# Tuning a minibinder against an SMI1/KNR4 family protein

The target is an SMI1/KNR4 family protein from Eubacteriales.

Target sequence: MKLILRLLSIDKIEDFEKIYRMVLPEKYKLFIIEFGGGYFGYANIYSLDNSSNYFIMKHKSFVPNVYLPIADNGCGDFYVLKCNGEYCSDKIYYYTHDSQEITETAYHDILEYLLDVGLKAL

Starting binder: MALPRLEDFDPSNPVLRIILHSGEREVEIRIDADGNYVSSEDLELSERQVELLELFQAAFAARQRQ

Predicted starting complex, target first:
């Protein structure tokens, strides 16, 4: 019996955007529609499903308010999107909990981040 | 011709590990540099899911050749 992967529906993404008053960026939405969230190599990608143990908003309070944490490294640091008002951009930033600093990464979107991080072998 | 299973892989080959959260279930996919894969469940993947996994596999394989 084949398992059809249960994806985060476009309706759930739109509901998330309405509830939290956000416009999520296009590359992030295209990825999350197909996979919903999970581990991609060493990357832990948060879910937009509010019933998930990895629900993205459970981590929101750990970063400054203009950022949306979308992934972590398992050590208390976050990969985040920067939001200007309601509009979030695909560019990936890094939040270091030790210094509480935000630095710009070379990743223009979540796919670039995953291709770099997800390439690590077990 | 049957596709190889993960236990048939050369144990020295690097493996890209992907774990998806589908509701309350976890589904694991392992992909080697040659494009062989195994999953913890029989999967039916969409065309877009296949395209993205192939992109990840191709990038993974290219890095193993460096």
């Amino acid at each position: 019996m084949k398992l059809i992967l249960r994806l985060l529906s476009i309706d759930k993404i739109e509901d998330f955007e309405k509830i939290y008053r956000m416009v999520l960026p296009e590359k992030y939405k295209l990825f999350i529609i197909e996979f919903g969230g999970g581990y991609f190599g060493y990357a832990n990608i948060y879910s937009l499903d509010n019933s998930s143990n990895y629900f993205i908003m459970k981590h929101k309070s750990f970063v400054p308010n203009v950022y949306l944490p979308i992934a972590d490294n398992g050590c208390g640091d976050f990969y985040v999107l920067k939001c200007n008002g309601e509009y979030c951009s695909d560019k990936i930033y890094y939040y270091t909990h030790d210094s509480q600093e935000i630095t710009e990464t070379a990743y223009h979107d979540i796919l670039e981040y995953l291709l770099d991080v997800g390439l690590k072998a077990l | 011709m049957a596709l190889p299973r993960l236990e048939d892989f050369d144990p020295s080959n690097p493996v890209l590990r992907i774990i998806l959260h589908s509701g309350e279930r976890e589904v694991e996919i392992r992909i080697d540099a040659d494009g062989n894969y195994v999953s913890s469940e029989d999967l039916e993947l969409s065309e877009r899911q296949v395209e993205l996994l192939e992109l990840f596999q191709a990038a993974f394989a290219a890095r193993q050749r460096q």

All structures and binding effects described here come from computation, and none has been measured experimentally.

## Variant 1

Q: What does P14A/L20E do to the starting binder?

A: The variant ranks worse, and no reliable bound structure emerges. Leu20, on the binder's first strand, originally rests against target Leu5, Phe35 and Phe40, while Pro14, in a loop, only grazes target Ala121. A charge among those nonpolar side chains is the likelier problem, though the mutations are not tested separately.

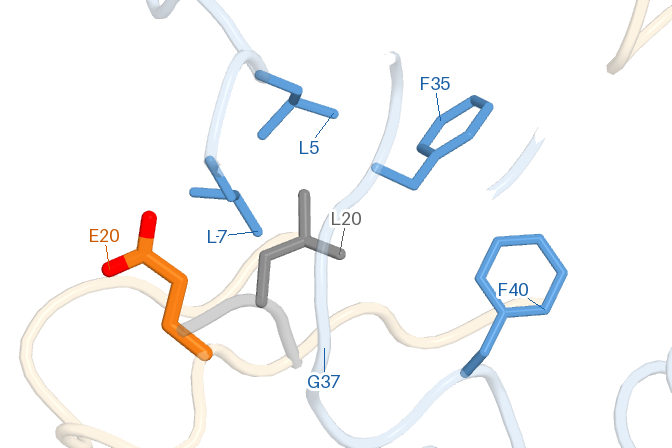
L20E beside target Leu5, Phe35 and Phe40, with the old side chain gray, the new one orange and target residues blue. In every panel, a dashed line is a polar contact in that particular model; only those that persist from model to model count as bonds in the text.

## Variant 2

Q: How does V15N/A58R compare with the starting binder?

A: It is predicted to be neutral. Binder loop position 15 brushes target Leu122 as either valine or asparagine, and helix position 58 makes no lasting contact either way. Both seem peripheral enough to accept polar residues.

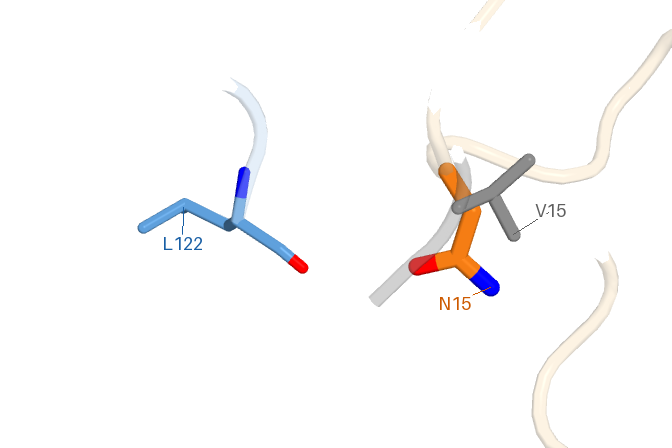
V15N near target Leu122.

## Variant 3

Q: What is the effect of L55I, in the binder's helix?

A: This mutation is predicted to strengthen binding, and the variant becomes the current lead. Both isomers lie against target Leu115. Elsewhere, binder Arg63 gains a hydrogen bond to the backbone of target Leu119, while the binder loses packing against target Gly38, Tyr39 and Ala121. Isoleucine's branching may seat the helix a little differently, but the contacts do not settle the cause.

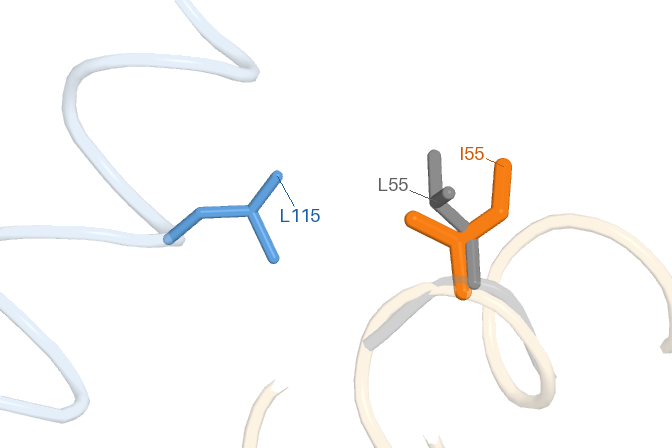
L55I beside target Leu115.

## Variant 4

Q: How does the binder loop respond to D42N/L43N?

A: The pair is predicted to destabilize the complex. In the current lead, Asp42 forms a backbone hydrogen bond with target Leu3, and Leu43 presses against the same residue. Both interactions disappear, although Asn42 still meets target Lys2 and Asn43 now meets target Leu5. A polar side chain at 43 may suit these leucines poorly and pull the loop out of place.

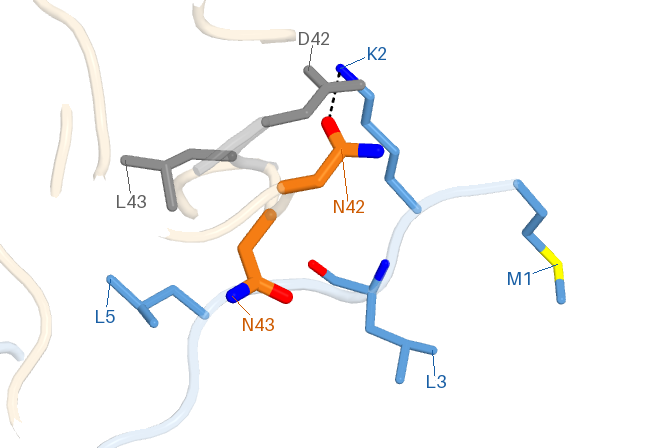
D42N/L43N with target Met1, Lys2, Leu3 and Leu5.

## Variant 5

Q: What happens with V15T/V38S/I55L?

A: The combination ranks worse than the current lead. Binder position 15 stays marginal, and position 38, on the third strand, remains away from the target. Leu55 still touches target Leu115, but binder Arg63 loses its hydrogen bond to target Leu119. This mirrors variant 3 and fits a preference for Ile55, although the other mutations could contribute.

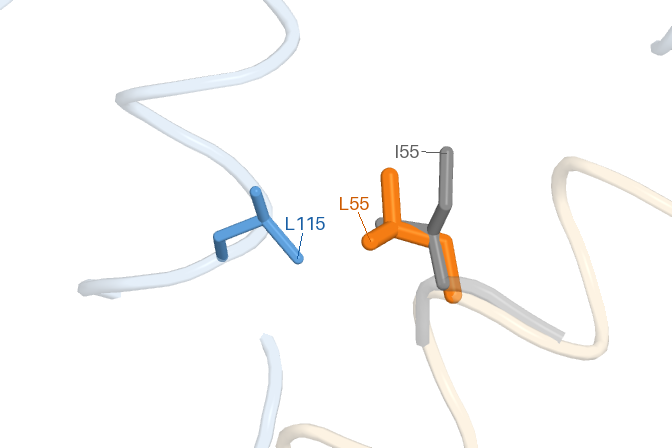
I55L beside target Leu115.

## Variant 6

Q: How does H21F/L43I/L52I fare?

A: It is predicted to boost binding and takes over as the current lead. On the binder's first strand, Phe21 keeps histidine's backbone hydrogen bond to target Gly37 and its contact with target Tyr54, and also lies across target Gly37, Gly38 and Tyr39. In the helix, Ile52 retains target Phe35 and trades target Glu34 for Phe31, a plausible match for a hydrocarbon side chain. Ile43 touches the target's N-terminal segment more lightly than leucine did. No single mutation can be credited here.

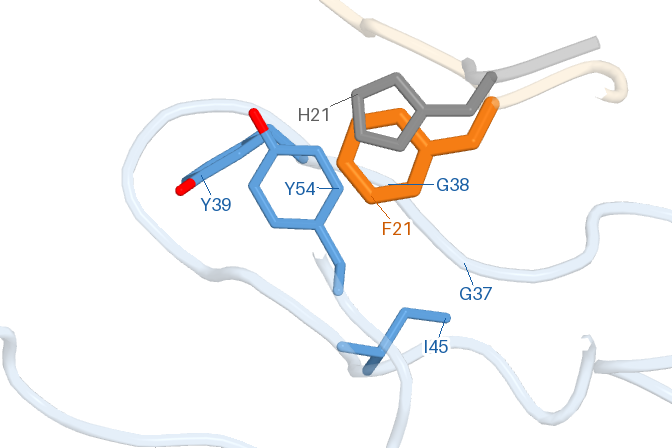
H21F with target Gly37, Gly38, Tyr39 and Tyr54.

## Variant 7

Q: What follows from F56L in the binder's helix?

A: Binding is predicted to weaken. Phe56 reaches target Phe40, Leu111, Leu114 and Leu115, whereas leucine keeps only Leu115. Binder Ile55 picks up target Leu111, and binder Arg63 bonds to the backbone of target Leu115, but these gains evidently fall short. The hydrophobic pocket seems to need the size of the aromatic ring.

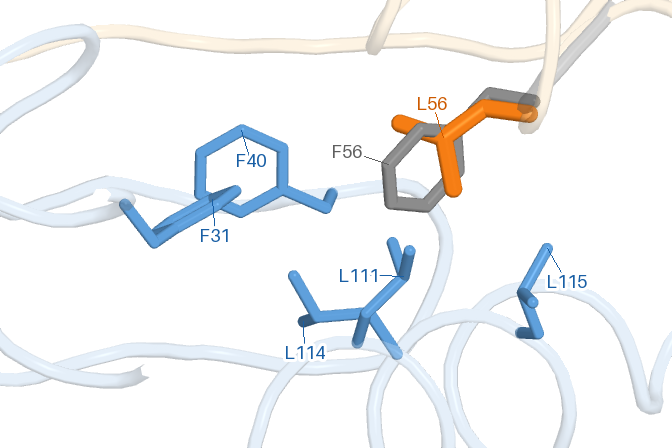
F56L with target Phe31, Phe40, Leu111, Leu114 and Leu115.

## Variant 8

Q: Where does I19T/I52Y rank?

A: It ranks about level with the current lead, which stays. Binder Thr19 preserves the backbone hydrogen bond to target Tyr39, an interaction that needs no particular side chain. Binder Tyr52 adds target Glu34 and Leu111 to isoleucine's partners, Phe31 and Phe35. Either the wider contact brings little, or the two mutations offset each other.

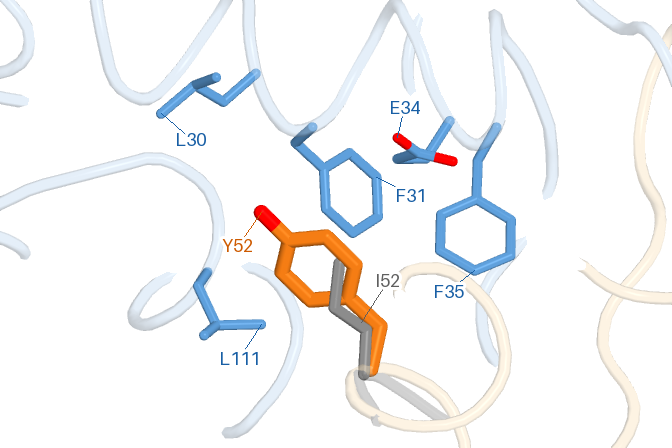
I52Y with target Phe31, Glu34, Phe35 and Leu111.

## Variant 9

Q: What does A2E do at the binder's N-terminus?

A: The mutation is predicted to be neutral and is not kept. Neither alanine nor glutamate engages the target steadily. Binder Leu20 regains target Leu5, and binder Glu26 hydrogen bonds to target Tyr54, but neither change has an obvious link to position 2.

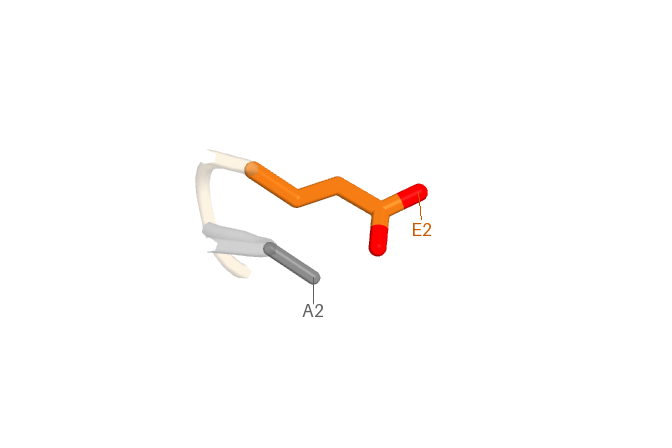
A2E, with no target residue near enough to be drawn.

## Variant 10

Q: How does the complex respond to I19L/L53E?

A: The variant is predicted to be strongly deleterious, and its placement on the target becomes uncertain. In the current lead, Ile19 pairs through its backbone with target Tyr39, and Leu53, in the helix, leans on target Phe35. Glutamate probably fits poorly against that nonpolar ring. Leucine also lacks the strand-favoring beta branch shared by isoleucine and threonine, so either mutation may contribute.

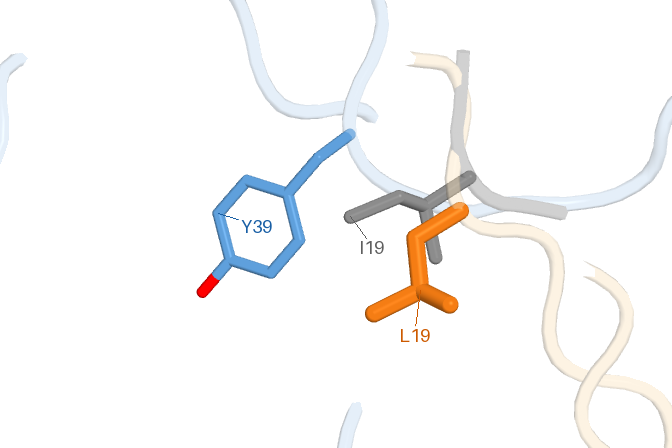
I19L beside target Tyr39.

## Variant 11

Q: What is the result of Q49M/A59S in the binder's helix?

A: Predicted binding is greatly diminished. Binder Gln49 hydrogen bonds to the backbones of target Leu5 and Glu34. Methionine still rests on target Glu34 and Phe35 and even reaches Leu7, but it cannot replace those bonds. Binder position 59 only skims target Leu115 and Leu119 in either form. Losing the glutamine amide is the more plausible cause, though it is not isolated.

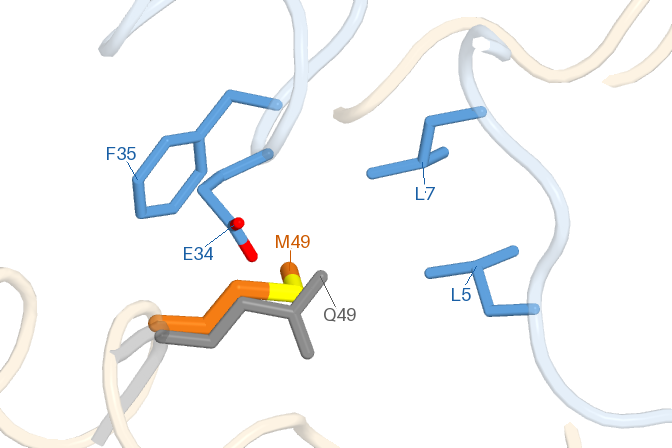
Q49M with target Leu5, Leu7, Glu34 and Phe35.

## Variant 12

Q: How does L20A, on the binder's first strand, compare?

A: It ranks far worse. Leucine nestles among target Leu7, Phe35 and Phe40, while alanine touches only Leu7. Losing both aromatic partners probably leaves a gap in the interface. Together with variant 1, this suggests that position 20 needs a sizeable nonpolar side chain.

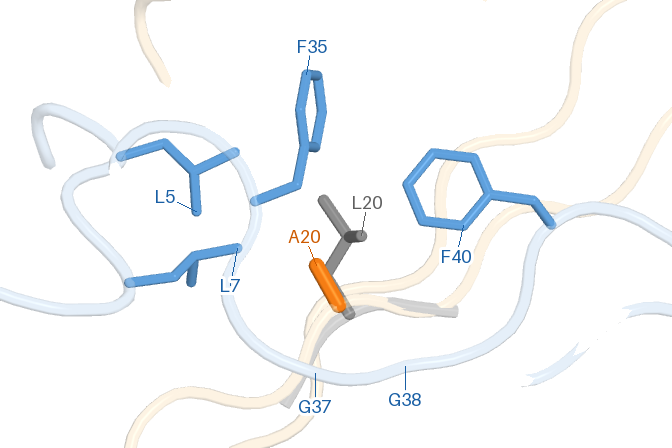
L20A with target Leu5, Leu7, Phe35 and Phe40.

## Variant 13

Q: What comes of E41D in the binder loop?

A: No appreciable change in binding is predicted, so Glu41 stays. Glutamate makes only glancing contact with target Leu3, and the shorter aspartate loses it while keeping the charge. That contact apparently matters little.

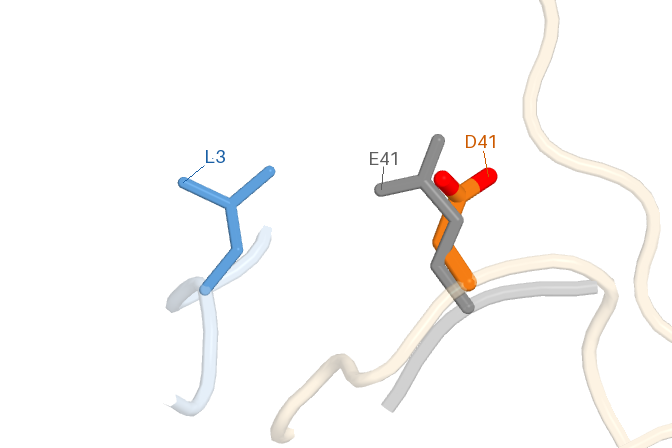
E41D near target Leu3.

## Variant 14

Q: What does R25W/V27W/R48K do?

A: These mutations are predicted to destabilize the complex. On the binder's second strand, Trp25 loses arginine's faint contact with target Leu3, while Trp27 adds Leu3 to valine's partner, target Leu5. In the helix, Lys48 meets target Glu34 much as arginine did. The contacts do not explain the decline, although the bulky rings could strain the binder's sheet.

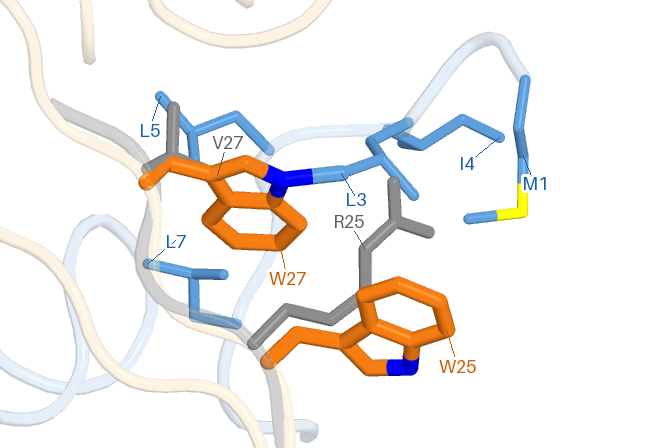
R25W/V27W with target Leu3, Ile4, Leu5 and Leu7.

## Variant 15

Q: How does S22R/V27I perform?

A: It is predicted to be beneficial and becomes the current lead. On the binder's first strand, Ser22 hardly reaches target Arg6 and Leu7, whereas Arg22 lies against Arg6. Despite their like charges, arginines can associate through their long, flat-ended side chains. Binder Ile27 only brushes target Leu3 and Leu5, where valine sat more firmly on Leu5. The new arginine contact may help, but the two effects cannot be separated.

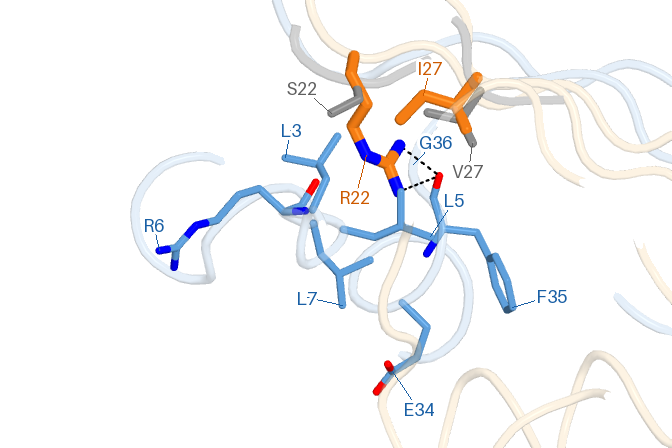
S22R/V27I with target Leu3, Leu5, Arg6 and Leu7.

## Variant 16

Q: What happens with I19T/E26L/F56V?

A: The variant is predicted to weaken binding sharply. Binder Phe56 spans target Phe31, Phe40, Leu111, Leu114 and Leu115, but valine reaches only Leu115. Binder Leu26 cannot make glutamate's hydrogen bond to target Tyr54, while Thr19 keeps its backbone bond to target Tyr39. Given variants 7 and 8, the underfilled pocket at 56 is the main suspect, with the lost bond at 26 possibly adding to the cost.

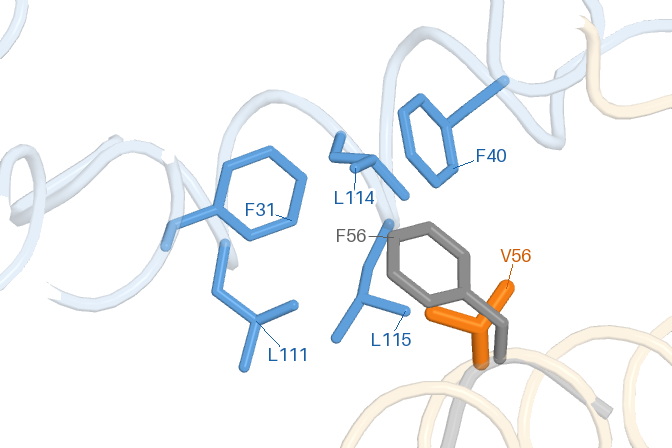
F56V with target Phe31, Phe40, Leu111, Leu114 and Leu115.

## Variant 17

Q: How does A2E behave in the current lead, which now carries Arg22 and Ile27?

A: It again ranks about the same and is not retained. Binder position 2 has no stable target partner with either residue, so the added charge probably just faces solvent.

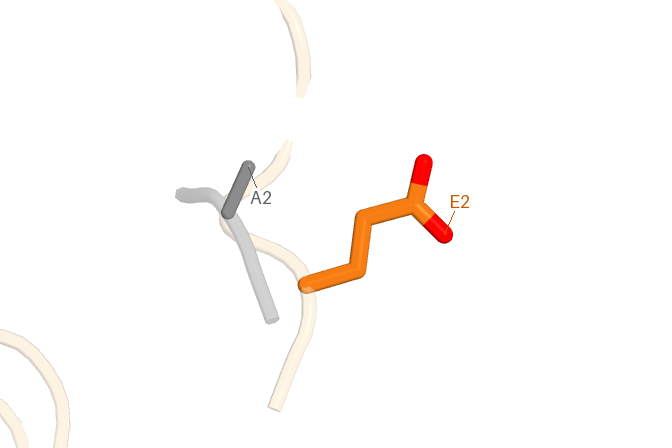
A2E, with no target residue within drawing range.

## Variant 18

Q: What is the effect of F21H, which restores the binder's original residue?

A: The reversion is predicted to be neutral, and Phe21 stays. Histidine now matches phenylalanine's contacts with target Gly37, Gly38, Tyr39 and Tyr54, including the backbone hydrogen bond to Gly37. Either flat ring seems to serve. The gain in variant 6 may therefore owe more to Ile43 or Ile52, although the background has changed since.

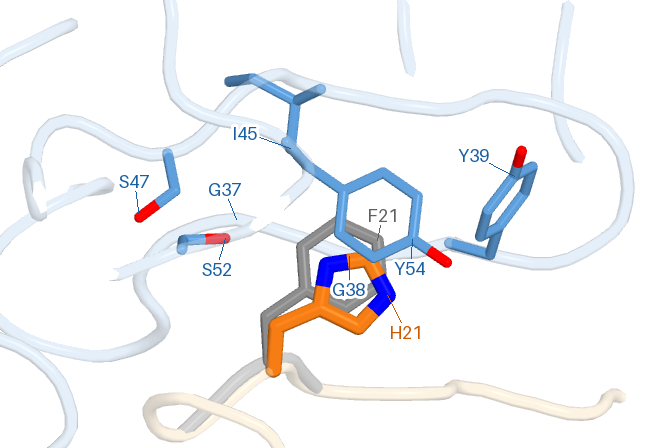
F21H with target Gly37, Gly38, Tyr39 and Tyr54.

## Variant 19

Q: And what does F21L do at the same position?

A: This mutation is predicted to diminish binding. Binder Leu21 keeps the backbone bond and the contacts with target Gly37, Gly38 and Tyr54, but loses target Tyr39, which binder Ile19 now touches instead. Since histidine is tolerated and leucine ranks worse, a flat aromatic shape probably matters more here than hydrophobicity.

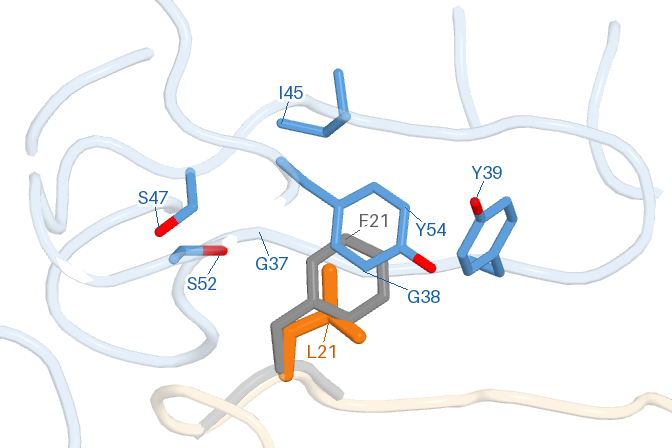
F21L with target Gly37, Gly38, Tyr39 and Tyr54.

## The final design

The best design overall is variant 15, which carries H21F/S22R/V27I/L43I/L52I/L55I. It ranks far better than the starting binder, and its interface is modelled with confidence.

Final binder: MALPRLEDFDPSNPVLRIILFRGEREIEIRIDADGNYVSSEDIELSERQVEILEIFQAAFAARQRQ

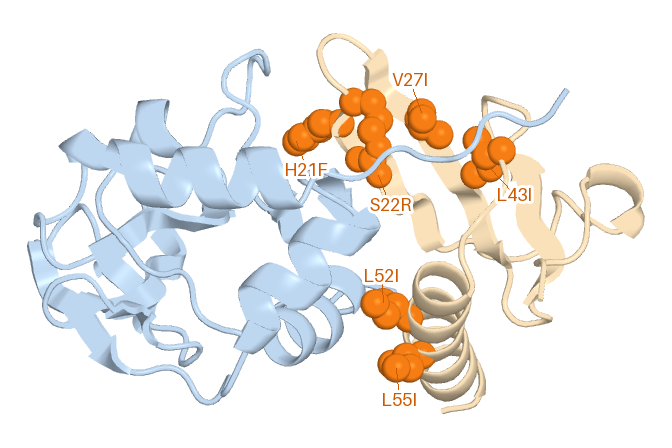
The final complex, with the target pale blue, the binder pale orange and side chains that differ from the start as orange spheres.

## What this target wants from a binder

The predictions favor a binder that pairs a strand with the target's backbone and fills the neighboring hydrophobic surface. Binder Arg17, Ile19 and Phe21 make backbone hydrogen bonds to target Gly41, Tyr39 and Gly37, while the binder loop at 42 to 44 pairs with target Leu3.

The clearest side-chain preferences come from single mutations. Binder position 20 favors a substantial nonpolar residue, leucine, against target Phe35 and Phe40. Position 56 favors phenylalanine in the pocket lined by target Phe31, Phe40, Leu111, Leu114 and Leu115. Position 21 favors a flat ring, phenylalanine or histidine, near target Tyr39 and Tyr54, and position 55 favors isoleucine over leucine against target Leu115.

Combined mutations give less certain support for nonpolar residues at binder positions 43, 52 and 53, for Gln49 as a hydrogen-bonding partner to the target backbone, and for Arg22 with Ile27. In the final model, binder Arg48 and Arg63 also form salt bridges with target Glu34 and Asp116. Binder positions 2, 15, 41 and 58 appear tolerant of the changes tried.

The predictions argue against shrinking positions 20 or 56, placing charges against target Phe35, losing the amide at 49 or disturbing the loop's backbone pairing. Added bulk is no dependable remedy, since the variants with Tyr52 or Trp27 touch more of the target at those positions without ranking better.